Reshaping a minibinder against a 4'-phosphopantetheinyl transferase

The target is a 4'-phosphopantetheinyl transferase domain-containing protein from Prevotellaceae: MIYLNDHLDQLDVEHALSLLSEQRRQQALAFKHDLGRRTCVAAYLLLCEGLQREFGIMEPPVFSYGEHGKPFIVGHPDICFNMSHCREAAICVIDSYPVGVDIESMRGYREALVRHTMSDDELLQIGQSANPELEFVRLWTMKEAVQKRSGEGIRSDMKSVLDGAGRVDTVVSADQRYVYSVAYSDQ

The starting design is a 68-residue minibinder: KPLTPYEKYLDLLIVKKFFEQRFKIGNMFDGLLTQKQIKEYEAIIADLQKQVDAQSKIVAAERARRAQ

The predicted pose of the binder on its target:
């Protein structure tokens, strides 16, 4: 399931800090700025909400990497999840199979990034779009979500990431401030 | 429409900074990158640094030719 918070300004950070694991609290307190702290806390709390709703897990999750290098929740290695945040929002996805998510602010369009990360077909698609900036952010979130799903990652070839990527769902926010993509492993 | 050597240099700097920022956020703040993903970010950033260095030499060579 997908858990989203796009009202980060309404988060009571002091109360939220008391809900974190010690590991996550230390990470949140390392931020110098309120926005960074809010996004760190918000993403973790979405995971907590999802664990409670889907599995009845009330304890704050603690992450470990083990010998496999892939992060998992201590005591719950079979729960697949992924988190992401941007200036406007935090998101968490929980699934029965490996899953990736990326959320991006619409602020990030740069021609340099388009040229370095997009295939020739994708460049044509962006150039023919009524809104090239939105199309870039869509494709970029899809590439990031696919990379985060596999744990194998994407080596250096960002241009071919979406070839055979399977199911990737993309959502543009109603106010067009952000875009997110979810890459599923179904079957 | 081809980029000038200097415009290519600026592009590479922008792209490198973008990946460095993404790696910092994903590695230090979310804490959820796999070891493979960490190595891939490091490889991407290292390759971009090599491209920056190479393009810097091309810009310097162009500037030297124009001064003649």
């Amino acid at each position: 399931m997908i858990y989203l918070n796009d009202h980060l300004d309404q988060l009571d950070v002091e109360h939220a800090l008391s809900l974190l694991s010690e590991q996550r609290r230390q990470q949140a307190l390392a931020f110098k700025h309120d926005l960074g702290r809010r996004t760190c806390v918000a993403a973790y709390l979405l995971l907590c909400e999802g664990l409670q709703r889907e599995f009845g897990i009330m304890e704050p999750p603690v992450f470990s990497y083990g010998e496999h290098g892939k992060p998992f929740i201590v005591g719950h290695p079979d729960i697949c999840f992924n988190m992401s945040h941007c200036r406007e929002a935090a998101i968490c996805v929980i699934d029965s199979y490996p899953v990736g998510v990326d959320i991006e602010s619409m602020r990030g369009y740069r021609e340099a990034l388009v040229r370095h990360t997009m295939s020739d077909d994708e460049l044509l698609q962006i150039g023919q779009s009524a809104n090239p900036e939105l199309e870039f952010v869509r494709l970029w979130t899809m590439k990031e979500a696919v990379q985060k799903r596999s744990g194998e990652g994407i080596r250096s070839d960002m241009k071919s990431v979406l070839d055979g990527a399977g199911r990737v769902d993309t959502v543009v926010s109603a106010d067009q401030r952000y875009v997110y993509s979810v890459a599923y492993s179904d079957q | 429409k081809p980029l000038t050597p200097y415009e290519k240099y600026l592009d590479l700097l922008i792209v490198k900074k973008f990946f460095e920022q993404r790696f910092k956020i994903g590695n230090m703040f979310d804490g959820l990158l796999t070891q493979k993903q960490i190595k891939e970010y490091e490889a991407i950033i290292a390759d971009l640094q090599k491209q920056v260095d190479a393009q810097s030499k091309i810009v310097a060579a162009e500037r030297a030719r124009r001064a003649q």

The binder meets the site with two helices and the loop between them. Helix 1 lies against target A112, L113, H116 and W140 and reaches the target's acidic D102, E104 and E144. The loop sits by target R24 and F31, while helix 2 runs past target G69 to P71 and Q147 to S156. All structures and binding outcomes here come from prediction, and none has been measured. Residues belong to the binder unless marked as the target's.

The first mutant is K36->Y, in helix 2, where the lysine rests on target E152 and hydrogen-bonds to its backbone. Per the model, the replacement probably does not alter affinity, so the starting design stays. The binder shifts, the tyrosine only grazes target H68 and G69, and backbone hydrogen bonds to target R24 and Y65 disappear.

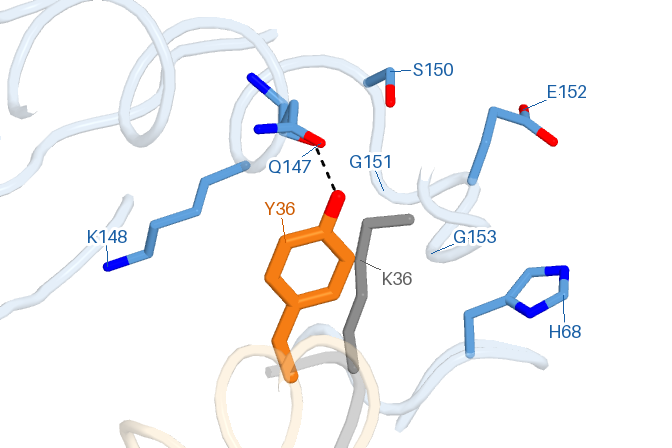
K36->Y near target H68, Q147 and E152, with the old binder laid onto the new pose, the old side chain gray, the new one orange and target residues blue. In every panel, a dashed line is a polar contact in that particular model; the discussion ignores those that don't recur across predictions.

L32->I/L48->I changes two helix 2 leucines. L32 nestles among target F63, P71, F81 and M83, while L48 skims target H116. As modeled, the pair appears to leave binding unaffected and is not kept. In a shifted pose, I32 meets target Q27 and F31, and I48 has no steady partner. New contacts with target E67 and H68 may offset those lost.

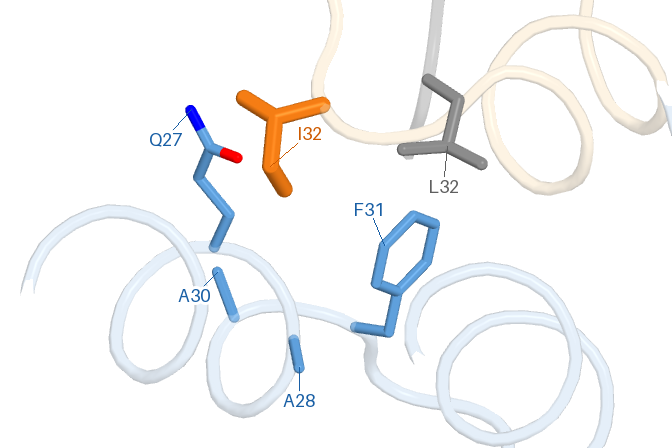
L32->I near target Q27 and F31, with the old binder laid onto the new pose.

E40->G removes a helix 2 glutamate that lies on target G153 and hydrogen-bonds to the backbone of target I154. Carrying it, the predicted complex appears more stable, and this becomes the best design so far. G40 hardly reaches target I154, but K36 now forms a salt bridge with target E152, and Q37 settles on target G153. Removing the side chain may let its neighbors fit this target loop better.

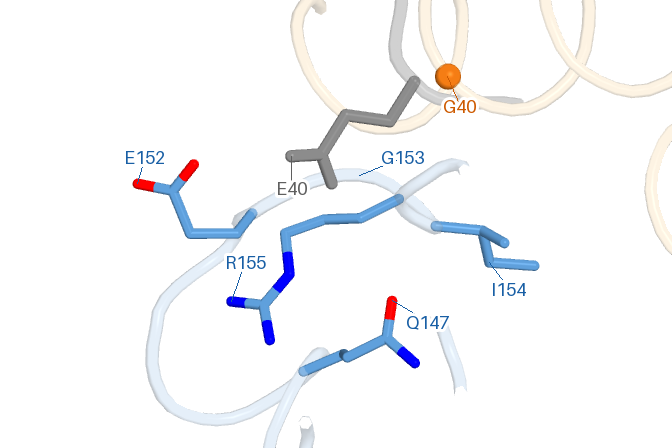
E40->G beside target E152, G153 and I154.

Next is R22->Y/G40->V. R22, in helix 1, forms salt bridges with target D102, E104 and E144, and G40 is just within reach of target I154. Per the model, the pair probably lowers affinity, so it is dropped. Y22 hydrogen-bonds to target E144 and leans on target I154, while V40 adds little contact. A neutral ring plausibly suits the acidic cluster less well than arginine does, though the valine may share the blame.

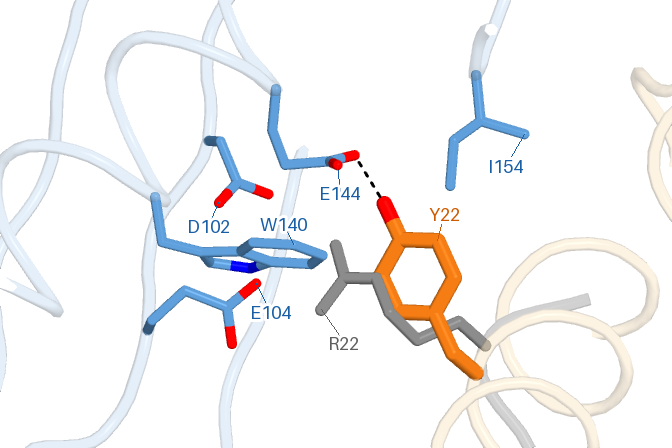
R22->Y among target D102, E104, E144 and I154.

L33->Y/T34->I alters neighbors in helix 2. L33 brushes target G69, and T34 sits against target K70 and G151, hydrogen-bonding to the latter's backbone. In the model, these replacements appear to impair binding and are set aside. The binder moves, Y33 finds target K148, and I34 has no lasting contact. Isoleucine lacks threonine's hydroxyl, which may matter, but the two effects cannot be separated.

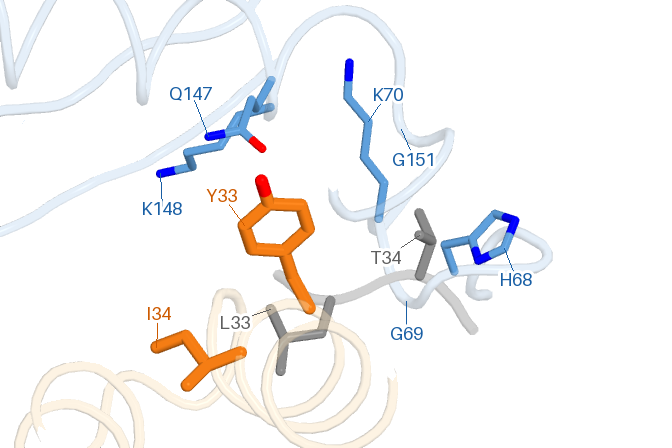
L33->Y/T34->I near target G69, K70, K148 and G151.

In V15->A/Y41->F, the helix 1 valine lies against target A112 and H116, and the helix 2 tyrosine against target I154. The computed complex appears far less stable than the best design so far, and the mutant is discarded. It cannot be placed reliably on the target, so there are no new contacts to read. Both side chains lose something, two methyl groups or a hydroxyl, and either loss could be responsible.

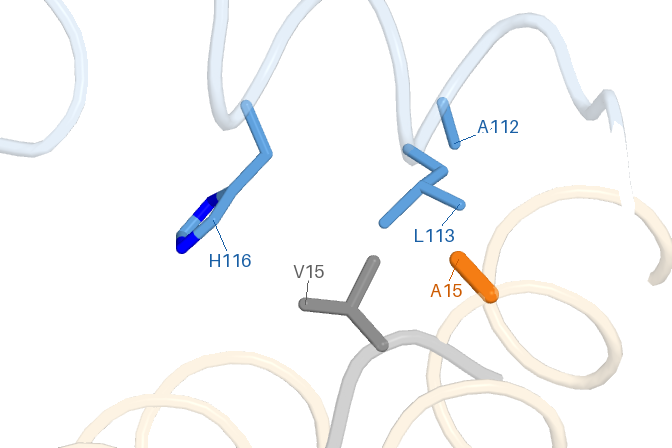
V15->A with target A112, L113 and H116.

I25->L swaps a helix 1 isoleucine that only skims target H85. Predicted affinity is probably unchanged, and I25 stays. The leucine brushes target F31 instead, as might be expected of a conservative change at the edge of an interface.

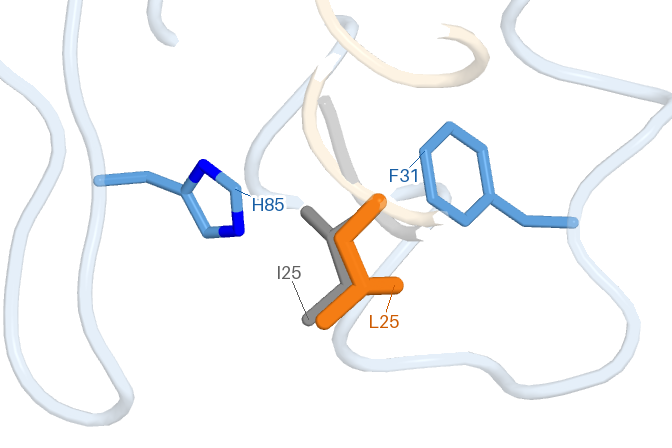
I25->L near target F31 and H85.

V15->A/L48->I returns to the valine on target A112 and H116, this time with the leucine that grazes target H116. As modeled, the pair appears to impair binding severely and is not kept. Again no trustworthy pose emerges. V15->A is common to both such mutants, while L48->I was tolerated in an earlier pair, so the likeliest reading is that alanine is too small to hold helix 1 on this patch.

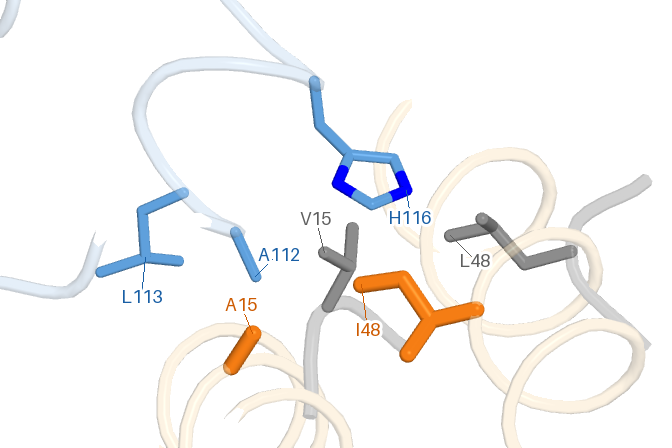
V15->A/L48->I with target A112, L113 and H116.

F29->Y/K36->Y replaces the loop phenylalanine, which rests on target F31 and C40, and the lysine paired with target E152. With both, the predicted complex appears far more stable, and they join E40->G in the best design so far. The pose shifts and Y29 moves to target K32 and H33. Y36 tucks in among target H68 to K70, Q147, K148, G151, G153 and I154, hydrogen-bonding to the backbone of target Q147, E152 and G153. Meanwhile R22 loses its salt bridges to target D102 and E144. A ring tipped with a hydroxyl seems well suited to a pocket lined with exposed backbone. Yet K36->Y alone made no clear difference in the starting design, so this fit may depend on Y29, G40 or both.

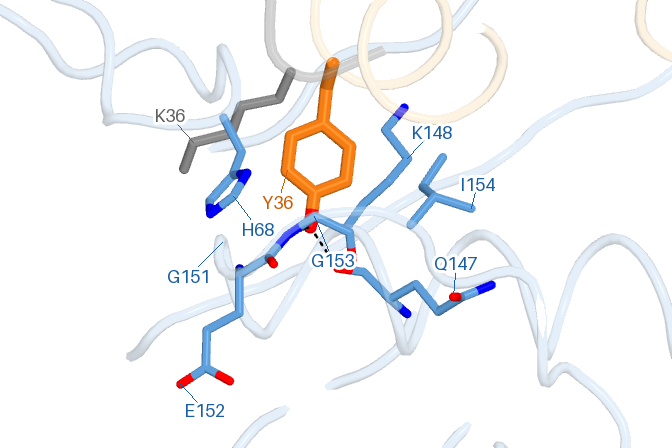
K36->Y among target H68, Q147, E152 and G153, with the old binder laid onto the new pose.

L3->R/V15->T changes a leucine in the N-terminal loop, lightly touching target R115, and the valine now seated on target A112, L113 and H116. Per the model, affinity probably falls sharply, so neither is kept. R3 brings a positive charge close to target R115. T15 hydrogen-bonds to the backbone of target A112 but stays packed only against target H116. Charge repulsion and lost nonpolar contact could both contribute.

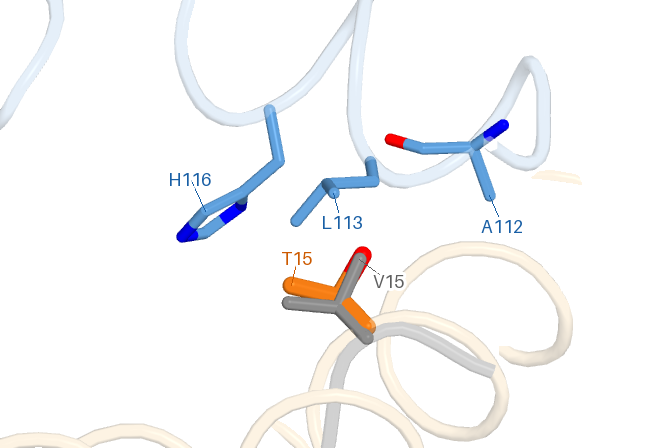
V15->T beside target A112, L113 and H116.

Q37->W/D47->N alters two polar residues of helix 2. Q37 hydrogen-bonds to target D102 and E144 and touches target I154, while D47 hydrogen-bonds to target S156. The modeled pair appears to weaken binding and is dropped. W37 lies on target K148 without the glutamine's hydrogen bonds, and N47 merely grazes target S156. The bulky ring may be a poor substitute for an amide beside these acids.

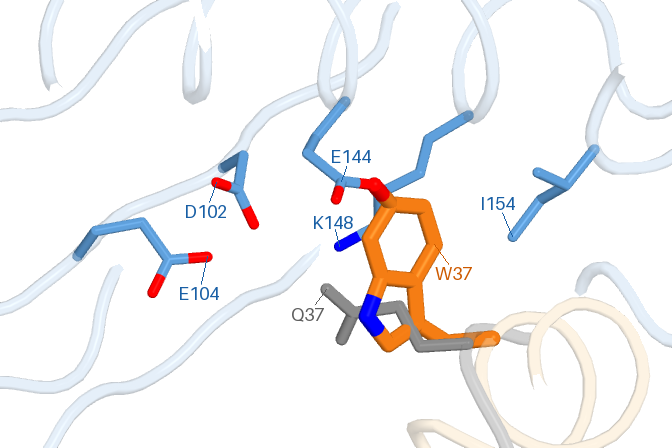
Q37->W near target D102, E144, K148 and I154.

L12->W/V15->T lies wholly in helix 1, where L12 skims target H116 and V15 contacts target A112, L113 and H116. Carrying these, the computed complex appears much less stable, and the best design so far stands. W12 settles on target H116, but T15 again loses its packing against target A112 and L113. Both threonine mutants fare badly, which suggests that this position needs valine's nonpolar surface as well as its shape.

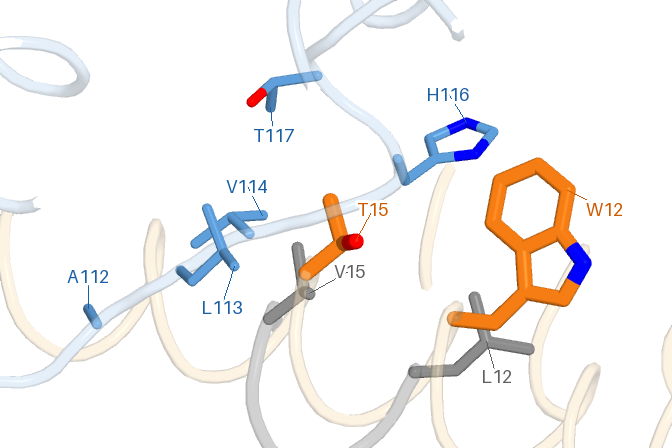
L12->W/V15->T near target A112, L113 and H116.

K39->M/G40->M puts two methionines in helix 2, where K39 lies along target H68 and G40 scarcely meets target I154. The prediction is that affinity probably drops a long way, and the pair is rejected. M39 keeps only glancing contacts with target E67 to G69. M40 presses on target I154, and Y36 no longer packs against target Q147. Bulk at position 40 may disturb the tyrosine's pocket, although losing the lysine could matter too.

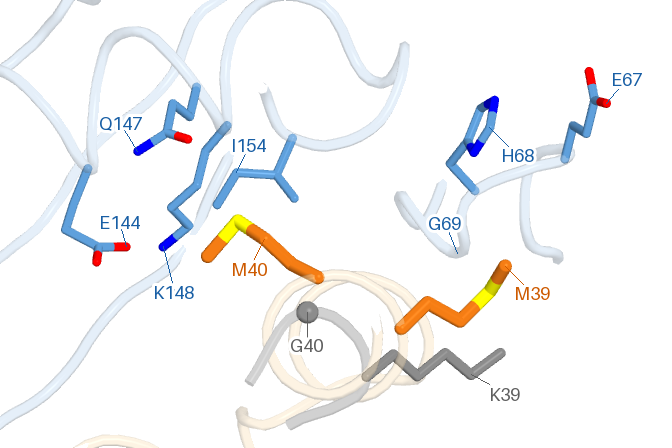
K39->M/G40->M near target H68, Q147 and I154.

G26->L/D47->S replaces a helix 1 glycine with no steady target partner and the aspartate bonded to target S156. As modeled, the pair appears to enhance binding greatly, making it the best design so far. The new side chains' own contacts do not explain this, since L26 only brushes target H85 and S47 only brushes target S156. Nearby, however, M28 gains target H33, and Y29 gains target L35 and G36. Leucine favors a helix more than glycine does and may help position the following loop, but neither replacement was tried alone.

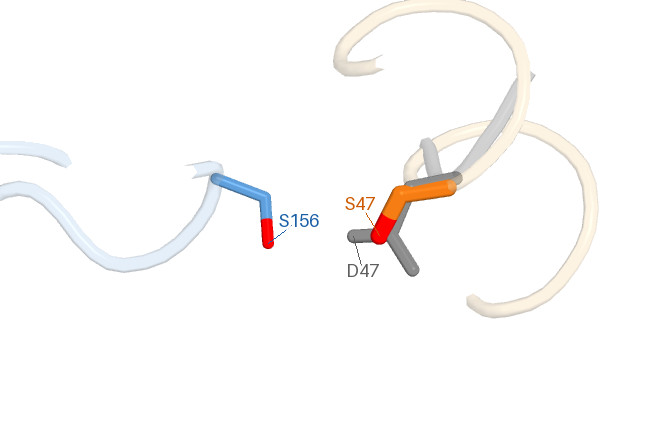
D47->S beside target S156.

G31->F/Y41->K changes two helix 2 residues. G31 grazes target Y65, while Y41 hydrogen-bonds to target E144 and rests on target I154. The predicted complex appears far less stable, and the mutant is not kept. F31 gains no real contact. K41 forms a salt bridge with target E144 but leaves target I154, as does Q37, and Y36 loses its hydrogen bond to target E152. The charge pair may not repay the lost ring, or position 31 may tolerate bulk poorly.

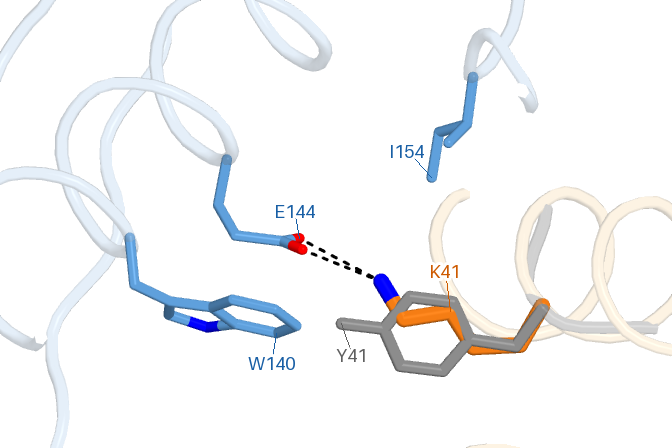
Y41->K near target W140, E144 and I154.

The best design overall carries G26->L/F29->Y/K36->Y/E40->G/D47->S and is predicted to bind far better than the start, with a confidently modeled interface: KPLTPYEKYLDLLIVKKFFEQRFKILNMYDGLLTQYQIKGYEAIIASLQKQVDAQSKIVAAERARRAQ

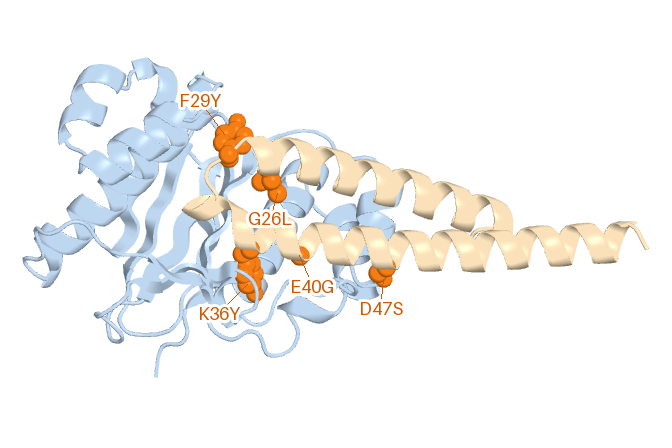
The whole final complex, with the target pale blue, the binder pale orange and side chains that differ from the start as orange spheres.

Against this target, the predictions favor a nonpolar helix 1 face, with I14, V15, F18 and F19 covering target A112, L113, H116 and W140. Salt bridges flank it, from D11 to target R115 and from R22 to target E104. The evidence is strongest for V15, since every mutant with alanine or threonine there fares far worse.

On helix 2, they favor tyrosine at 36 in the pocket between target H68 and G153, in the company of tyrosine at 29 and glycine at 40. Q37 and Y41 each combine a hydrogen bond to target E144 with packing on target I154, and the leucines at 32 and 33 cover the nonpolar patch around target M83. Leucine at 26 and serine at 47 are favored as a pair, despite little direct contact.

The predictions argue against a smaller or polar residue at 15. More tentatively, because each came with a second replacement, they disfavor bulk at 37 or 40, losing the positive charge at 22 or the tyrosine at 41, and placing arginine beside target R115.